Nanobody variants against a Paracoccus DNA-binding response regulator

The target was a DNA-binding response regulator from Paracoccus, with this sequence: MQLDILMIEDEVNIAEAVRFILTRAGWRVDLHGDGDGAIQIIRTQRPRLLILDLMLPNRSGAEILAELRQDADPELAAMPVLMLTARGQVGDAGGQADAVLSKPFDNDDLRAMVRKMLS

The starting nanobody, numbered sequentially rather than by an antibody scheme, was: ELQLVESGGGLVQAGGSLTVSCAASGFTISSVAMGWSRQAPGKERELVAGIDFTGDTTYADTVKGRFTISRDNAKNTLYLQMNSLKPEDTAMYYCARLRLDVGTGRFTPYYWGQGTQVTVSG

Predicted complex (target, then binder):
């Protein structure tokens, strides 16, 4: 069975809260807490949706997304991405993400956007 | 490889109508936000229409009521129906993949095709 959502987020309390909300909505969710190794996990798990925090240790979400969009596998390169950002943009913080959601965010907004991107 | 290929541009008289098309490959257009941008000579590129994952649409004030964005998911194709065309609508029209800012509802184009020229005379 294919994973619905892979979330890359280093803040454990945020990651677990999001997993709880989305799992109760009926989706299969997995977590990864570091920018290192993220690409390998994405390639292995091939989620239907990637939730990607911009600010990650070792490798930023922007760097991960740039590499993903240039992947030779068209399924990986086109993967739907929801980027989590901090309020107050510097340049084009969302990069090539399909949607961006600023922290702090409303749980209903998160759930509704995920539902849209997985529909 | 992601590709957006526009077609259907041409010369049309003021007051006329034209539909431009965008064939997408490498992704499913219903899974992302899509739109149309245009660039007139000497002007910056401007987003004129967008459609999100659920089919909700937005339009620039300059084209509201005259332009209609739509998509055919079975053909993986995006359309822009342009009615009541004016000389100021003359531009290169680009199909675009958009990023949605959830908090503001704004779309930002981040990937474009090569464009199709629309020229409105008279």
């Amino acid at each position: 069975m294919q994973l619905d959502i892979l979330m890359i987020e280093d803040e454990v309390n945020i990651a677990e809260a999001v997993r709880f909300i989305l799992t109760r909505a009926g989706w299969r969710v997995d977590l990864h807490g570091d920018g290192d190794g993220a690409i390998q996990i994405i390639r292995t798990q091939r989620p239907r949706l990637l939730i990607l925090d911009l600010m990650l240790p070792n490798r930023s979400g922007a760097e991960i997304l740039a590499e993903l969009r240039q992947d030779a596998d068209p399924e990986l390169a086109a993967m739907p991405v929801l980027m989590l950002t901090a309020r107050g943009q510097v340049g084009d913080a969302g990069g090539q993400a399909d949607a961006v959601l600023s922290k702090p965010f409303d749980n209903d907004d998160l759930r509704a956007m995920v539902r849209k991107m997985l529909s | 490889e992601l590709q957006l290929v526009e077609s259907g541009g041409g010369l049309v008289q003021a007051g006329g109508s034209l539909t431009v098309s965008c064939a997408a490959s490498g992704f499913t257009i219903s899974s992302v936000a899509m739109g149309w941008s245009r660039q007139a000579p000497g002007k910056e590129r401007e987003l004129v229409a967008g459609i999100d994952f659920t089919g909700d649409t937005t339009y620039a004030d300059t084209v509201k009521g005259r332009f209609t964005i739509s998509r055919d998911n079975a053909k993986n194709t995006l359309y822009l129906q342009m009615n009541s065309l004016k000389p100021e609508d003359t531009a290169m029209y680009y199909c675009a993949r958009l990023r949605l800012d959830v908090g503001t509802g704004r779309f930002t184009p981040y990937y474009w095709g090569q464009g199709t020229q629309v020229t409105v005379s008279g």

All structures and effects on binding described here were computed, and none has been tested by experiment.

Trial 1 made the mutation V102D in the nanobody's CDR3, and it was predicted to weaken binding. A small hydrophobic side chain became a charged one, which is generally costly to bury. Neither the starting design nor the variant could be placed reliably on the target, however, so no contact explained the result. The starting design remained the incumbent.

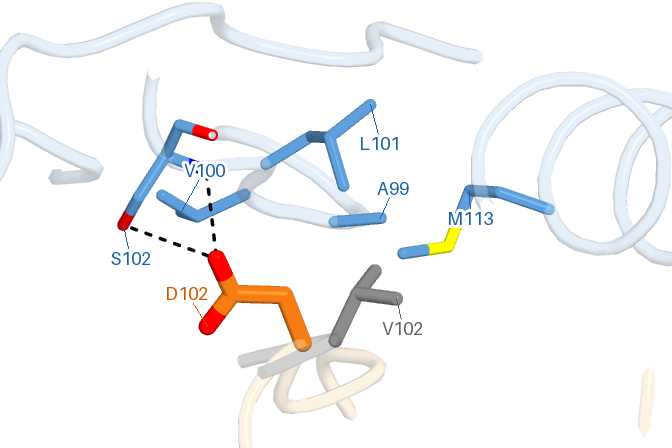
V102D is shown near target Val100, Leu101 and Met113, with the old side chain in gray, the new one in orange and the target's residues in blue. Dashes in these pictures mark polar contacts in a single prediction; the text counts only contacts that most of the models share.

Trial 2 combined D52F in CDR2 with F107L in CDR3, and the variant was predicted to bind worse than the incumbent. The pair exchanged a carboxylate for an aromatic ring at one position and a ring for an aliphatic side chain at the other. Again there was no dependable model of the complex, and the decline could not be assigned to either mutation. Both were dropped.

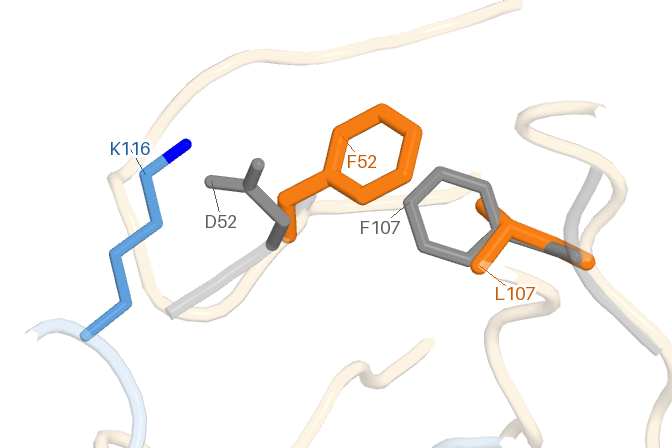
The mutations D52F and F107L are shown with target Lys116.

Trial 3, F53W in CDR2, was predicted to strengthen binding. With Phe53 the nanobody had no well-defined position on the target, whereas Trp53 settled against target Asp98, Met113, Lys116 and Met117. The larger indole probably covered more of the nonpolar surface formed by the methionines and the lysine's aliphatic stem, which lie on one helix. This variant became the incumbent.

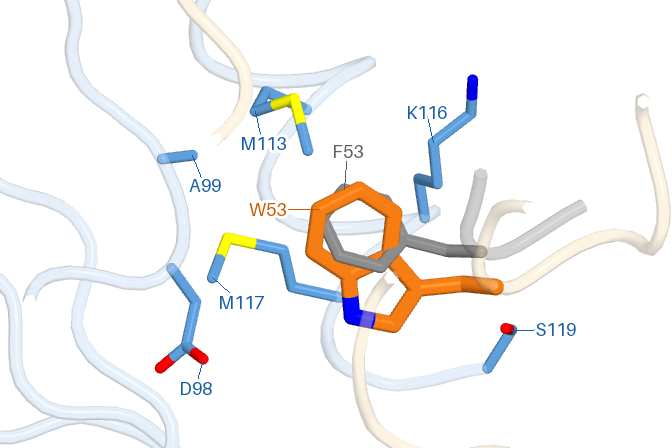
F53W is shown with target Asp98, Met113, Lys116 and Met117.

Trial 4 introduced S31R in CDR1, giving a design predicted to bind more tightly. The binder's Ser31 had only grazed target Pro80. Arg31 lay against that proline and formed a hydrogen bond to the backbone of target Arg48. Its longer reach plausibly accounted for the gain, despite bringing a positive charge toward another arginine. Arg31 was carried forward with Trp53.

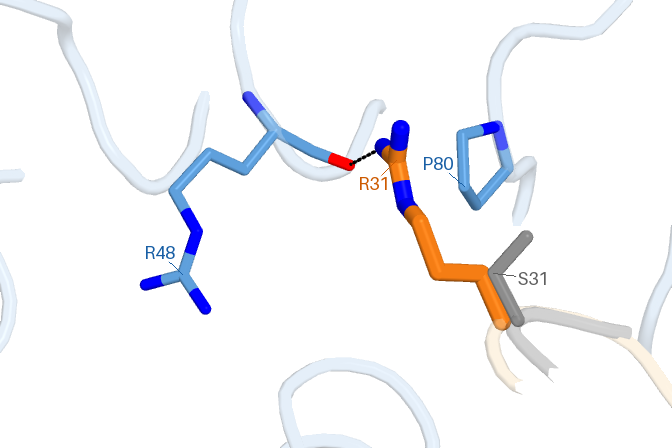
S31R is shown with target Arg48 and Pro80.

Trial 5, W53F, restored the original CDR2 residue and was predicted to weaken binding sharply. Phe53 still touched target Asp98, Met113 and Met117, but it lacked the tryptophan's contact with target Lys116. A new hydrogen bond from the binder's Tyr110 to the backbone of target Gln96 did not compensate. Together with trial 3, this suggested that the helical patch needed the full breadth of an indole, and Trp53 stayed.

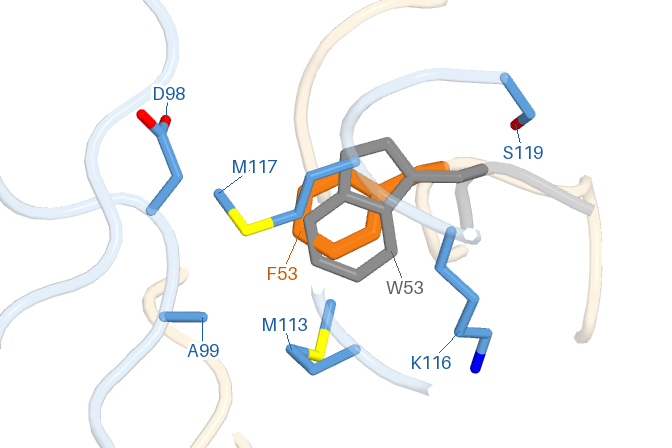
W53F is shown with target Asp98, Met113, Lys116 and Met117.

Trial 6 made V102L in CDR3, which was expected to hurt binding badly. In the incumbent, Val102 formed a main-chain hydrogen bond with the backbone of target Val100 and nestled against target Val100, Leu101 and Met113. Leu102 kept the hydrogen bond and the contacts with Leu101 and Met113, but lost the packing against Val100. Valine is compact and favors an extended backbone, so it may have suited pairing with the target's strand better than the longer leucine. The incumbent was retained.

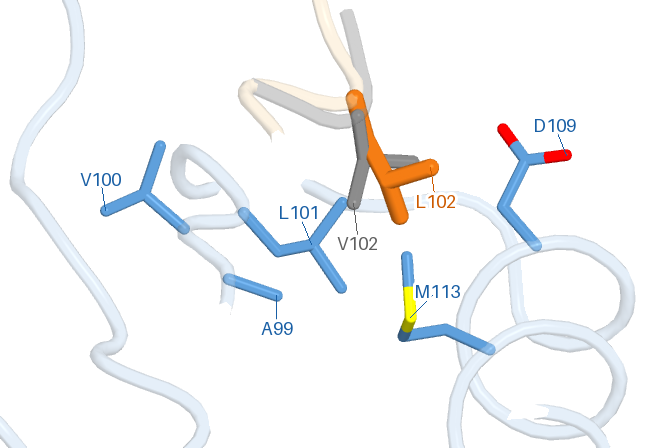
V102L is shown with target Val100, Leu101, Asp109 and Met113.

Trial 7 placed R97Y in CDR3, and the variant was predicted to bind far more weakly. The binder's Arg97 had formed a salt bridge with target Asp98, although it also sat near the positive charge of target Arg69. With Tyr97 the complex could no longer be modeled with confidence. A neutral ring cannot replace an ion pair, and that loss was a likely cause. The mutation was discarded.

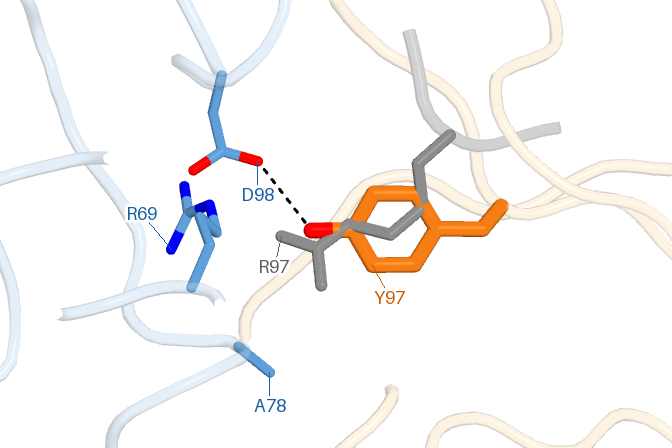
R97Y is shown with target Arg69, Ala78 and Asp98.

Trial 8, Y110I in CDR3, was predicted to leave binding about the same. The binder's Tyr110 had rested on target Gln96, Ala97 and Asp98 and hydrogen-bonded to Asp98. Ile110 kept only the contact with Gln96, and the binder's Arg31 also lost its hydrogen bond to target Arg48. The contacts did not explain why these losses cost so little. With no clear gain, the incumbent kept Tyr110.

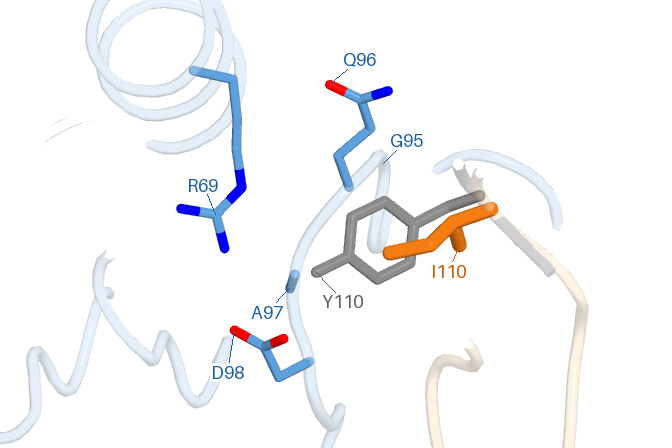
Y110I is shown with target Gln96, Ala97 and Asp98.

Trial 9 introduced L100W in CDR3 and was predicted to weaken binding greatly. Like the leucine it replaced, Trp100 paired its backbone with those of target Asp98 and Val100 and lay against target Ala99 and Met113. The losses appeared among its neighbors: binder Trp53 no longer packed against target Asp98, nor binder Val102 against target Val100. The bulky ring may have crowded these side chains, which shared the surface around target Met113. Leu100 was kept.

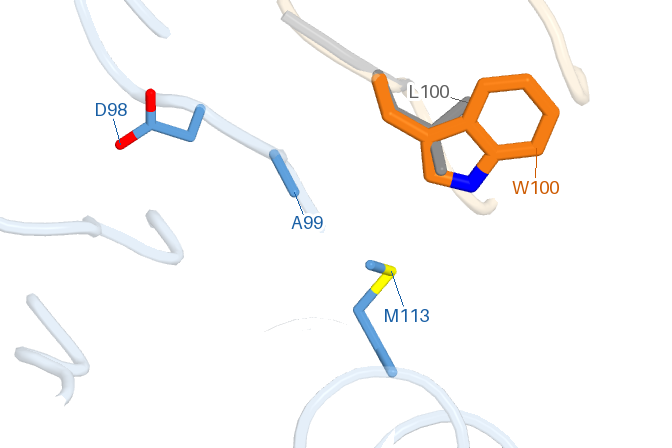
L100W is shown with target Asp98, Ala99 and Met113.

Trial 10 made V32N in CDR1, and the design was predicted to bind worse. Valine and asparagine each made only glancing contact with target Asp98, so the interface offered no clear explanation. The polar amide may have fitted less well among the nanobody's own loops. The incumbent was unchanged.

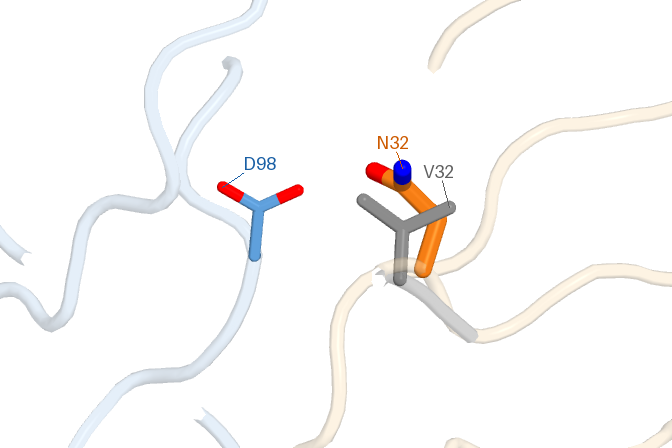
V32N is shown with target Asp98.

Trial 11 paired V102L with Y110T, both in CDR3, and the combination was expected to hurt severely. In the incumbent, Val102 had engaged target Val100, Leu101 and Met113, while Tyr110 had covered the target loop from Gln96 to Asp98. The variant had no reliable placement on the target. V102L alone had been very costly in trial 6 and could have accounted for this result, leaving the effect of Y110T unknown. Neither mutation was kept.

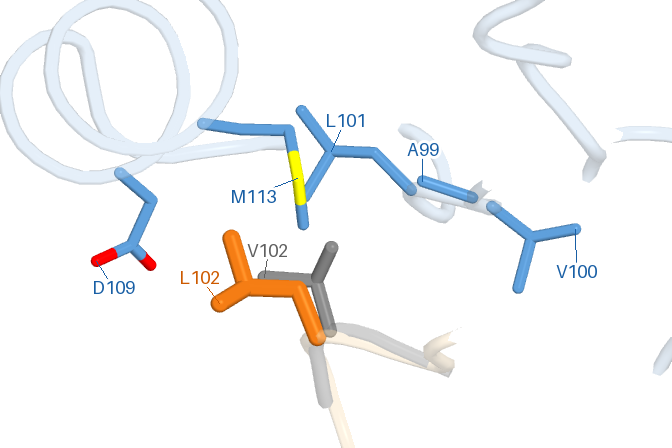
V102L is shown with target Ala99, Val100, Leu101 and Met113.

Trial 12 combined R99S and G103N in CDR3, and the variant was predicted to bind better. The binder's Arg99 had hydrogen-bonded to the backbones of target Gly91 and Gly95 and stretched across target Gly94 and Ala97 through Val100. Ser99 replaced all this with a hydrogen bond to the backbone of target Ala97. Binder Gly103 had made no lasting contact, whereas Asn103 hydrogen-bonded to both the backbone and side chain of target Ser102. The binder's Tyr110 also gained contact with target Gly95.

Asparagine may have extended the hydrogen bonding along the target's strand, while serine may have left room for the target loop to approach the tyrosine. Neither mutation could be credited alone, and both entered the incumbent.

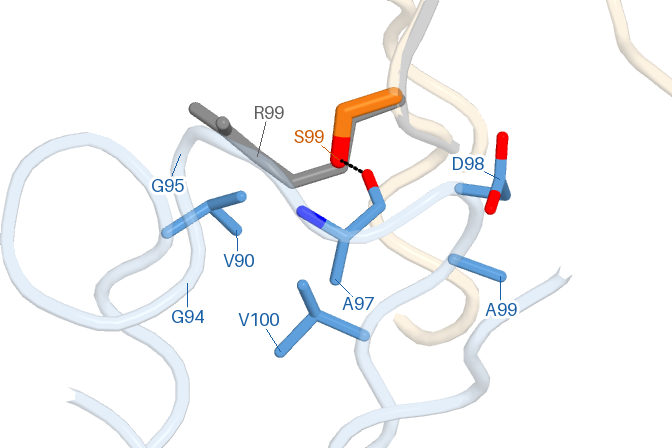
R99S is shown with target Gly94, Gly95, Ala97, Asp98 and Val100.

Trial 13, R97G in CDR3, was predicted to weaken binding drastically. In this incumbent, Arg97 made its salt bridge with target Asp98 and also lay against target Ala78, hydrogen-bonding to its backbone. Glycine removed the side chain entirely, and the nanobody's position on the target became uncertain. Since a large ring and no side chain had fared similarly, the arginine's charge and hydrogen bonding probably mattered more than bulk alone. Arg97 stayed.

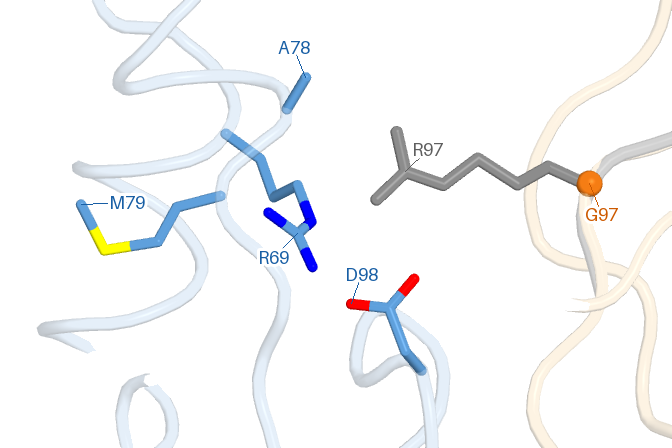
R97G is shown with the variant laid onto the earlier design's pose, beside target Arg69, Ala78, Met79 and Asp98.

Trial 14 made V32A in CDR1, which was expected to help binding. The binder's Val32 had only brushed target Asp98, and Ala32 made no persistent contact with the target, so no new interaction explained the gain. Read alongside V32N, the result suggested that a small nonpolar residue here let the surrounding loops sit more comfortably. Ala32 was carried forward.

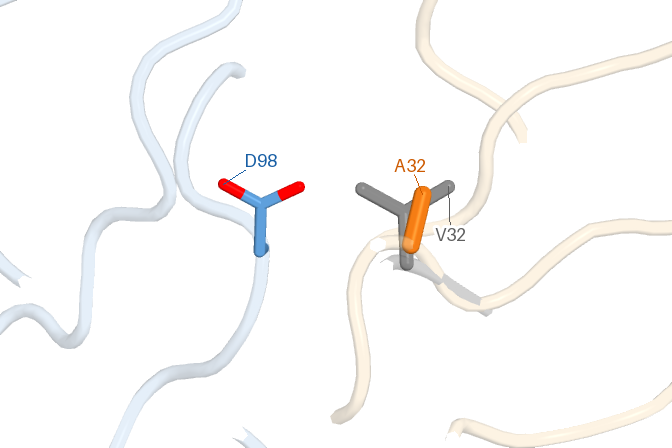
V32A is shown with target Asp98.

Trial 15 introduced S99R and N103S in CDR3, and this design was predicted to bind more weakly. Arg99 gave up the serine's hydrogen bond to target Ala97, but regained its broad packing and its bond to the backbone of target Gly95, and formed a salt bridge with target Asp92. Ser103 scarcely reached target Ser102 and lost the hydrogen bonds that asparagine had made there. The binder's Tyr110 traded contact with target Gly95 for Ala97.

The arginine's richer contacts thus did not secure a better outcome. Because both positions again changed together, the cost could have come from restoring Arg99, losing Asn103 or both. The incumbent kept Ser99 and Asn103.

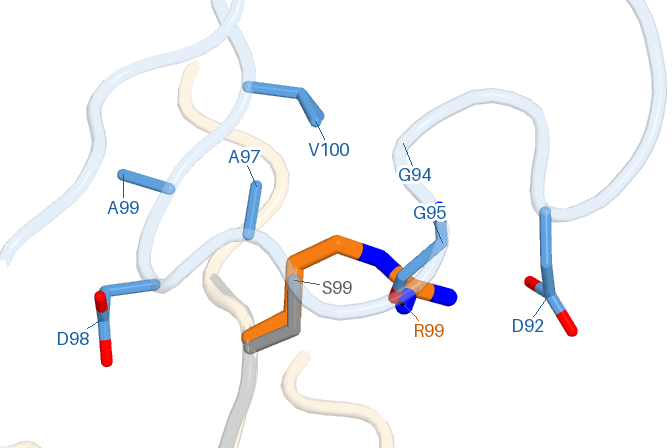
S99R is shown with target Asp92, Gly94, Gly95, Ala97 and Asp98.

Trial 16, L98N in CDR3, was predicted to weaken binding by a wide margin. The binder's Leu98 had made only faint contact with target Asp98, and Asn98 made similarly faint contact with target Ala97 and Asp98. Nearby, however, binder Leu100 lost its packing against target Ala99 and Met113. Leu98 probably supported the shape of CDR3 from within, in a way that a polar residue of similar size could not. The mutation was not kept.

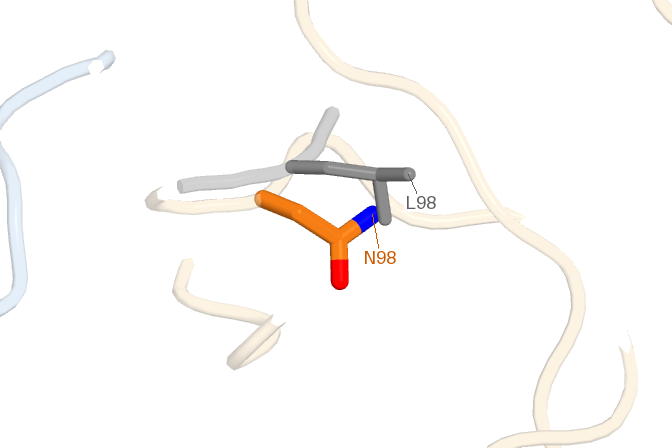
L98N is shown with no target residue close enough to be drawn.

Trial 17 made Y110N in CDR3, and the variant was predicted to bind much worse. The binder's Tyr110 had rested on target Gly95 and Gln96 and hydrogen-bonded to target Asp98. Asn110 retained only the Gln96 contact and added a hydrogen bond to the backbone of target Ala97. The nanobody's framework residue Leu2 also lost contact with target Ala77 and Ala78. Isoleucine had been tolerated without the bond to Asp98, so nonpolar bulk may have mattered more than the tyrosine's hydroxyl, although that trial used an earlier incumbent. Tyr110 was retained.

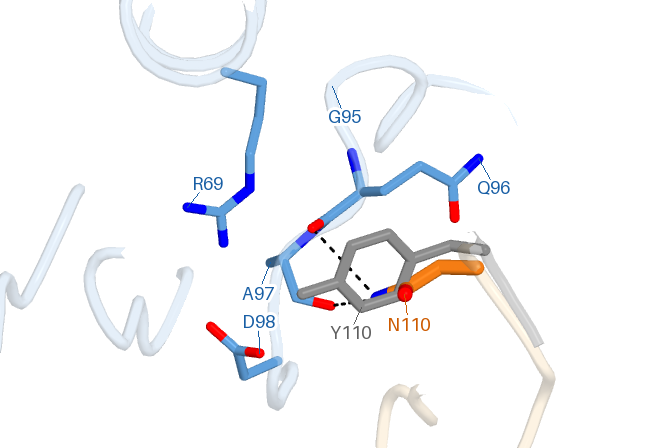
Y110N is shown with target Gly95, Gln96, Ala97 and Asp98.

The best design was the incumbent from trial 14, which carried S31R, V32A, F53W, R99S and G103N. It had a confidently modeled interface and was predicted to bind far better than the start. Its sequence was: ELQLVESGGGLVQAGGSLTVSCAASGFTISRAAMGWSRQAPGKERELVAGIDWTGDTTYADTVKGRFTISRDNAKNTLYLQMNSLKPEDTAMYYCARLSLDVNTGRFTPYYWGQGTQVTVSG

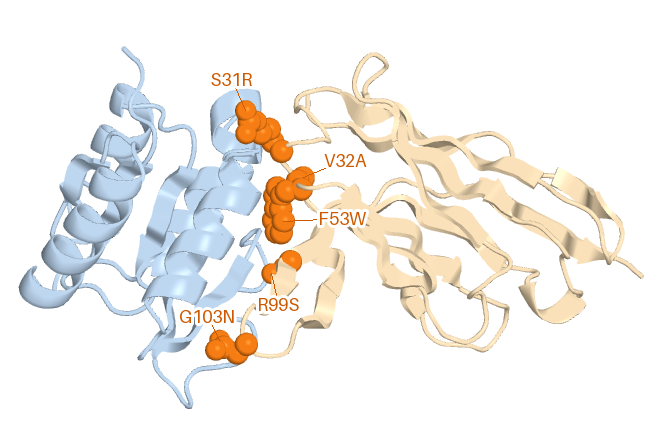
The whole final complex is shown with the target in pale blue, the binder in pale orange and the side chains that differ from the start as orange spheres.

Overall, the predictions favored a CDR3 that paired backbone to backbone with target Asp98 and Val100, with binder Leu100 and Val102 meeting target Met113. They favored tryptophan at binder position 53 over the adjoining helix, and arginine at 97 to form a salt bridge with target Asp98. Binder Ser99 and Asn103 were preferred as a pair, along with arginine at 31, alanine at 32, a supporting leucine at 98 and a bulky, largely nonpolar residue at 110. In the final model, binder Arg31 lay near the like charge of target Arg48 without its earlier hydrogen bond, so its role there was less clear. Binder Asp52 formed a salt bridge with target Lys116 but was never varied alone.

The predictions argued against larger side chains at binder positions 100 and 102, a smaller ring at 53, loss of the arginine at 97, and asparagine at 32, 98 or 110.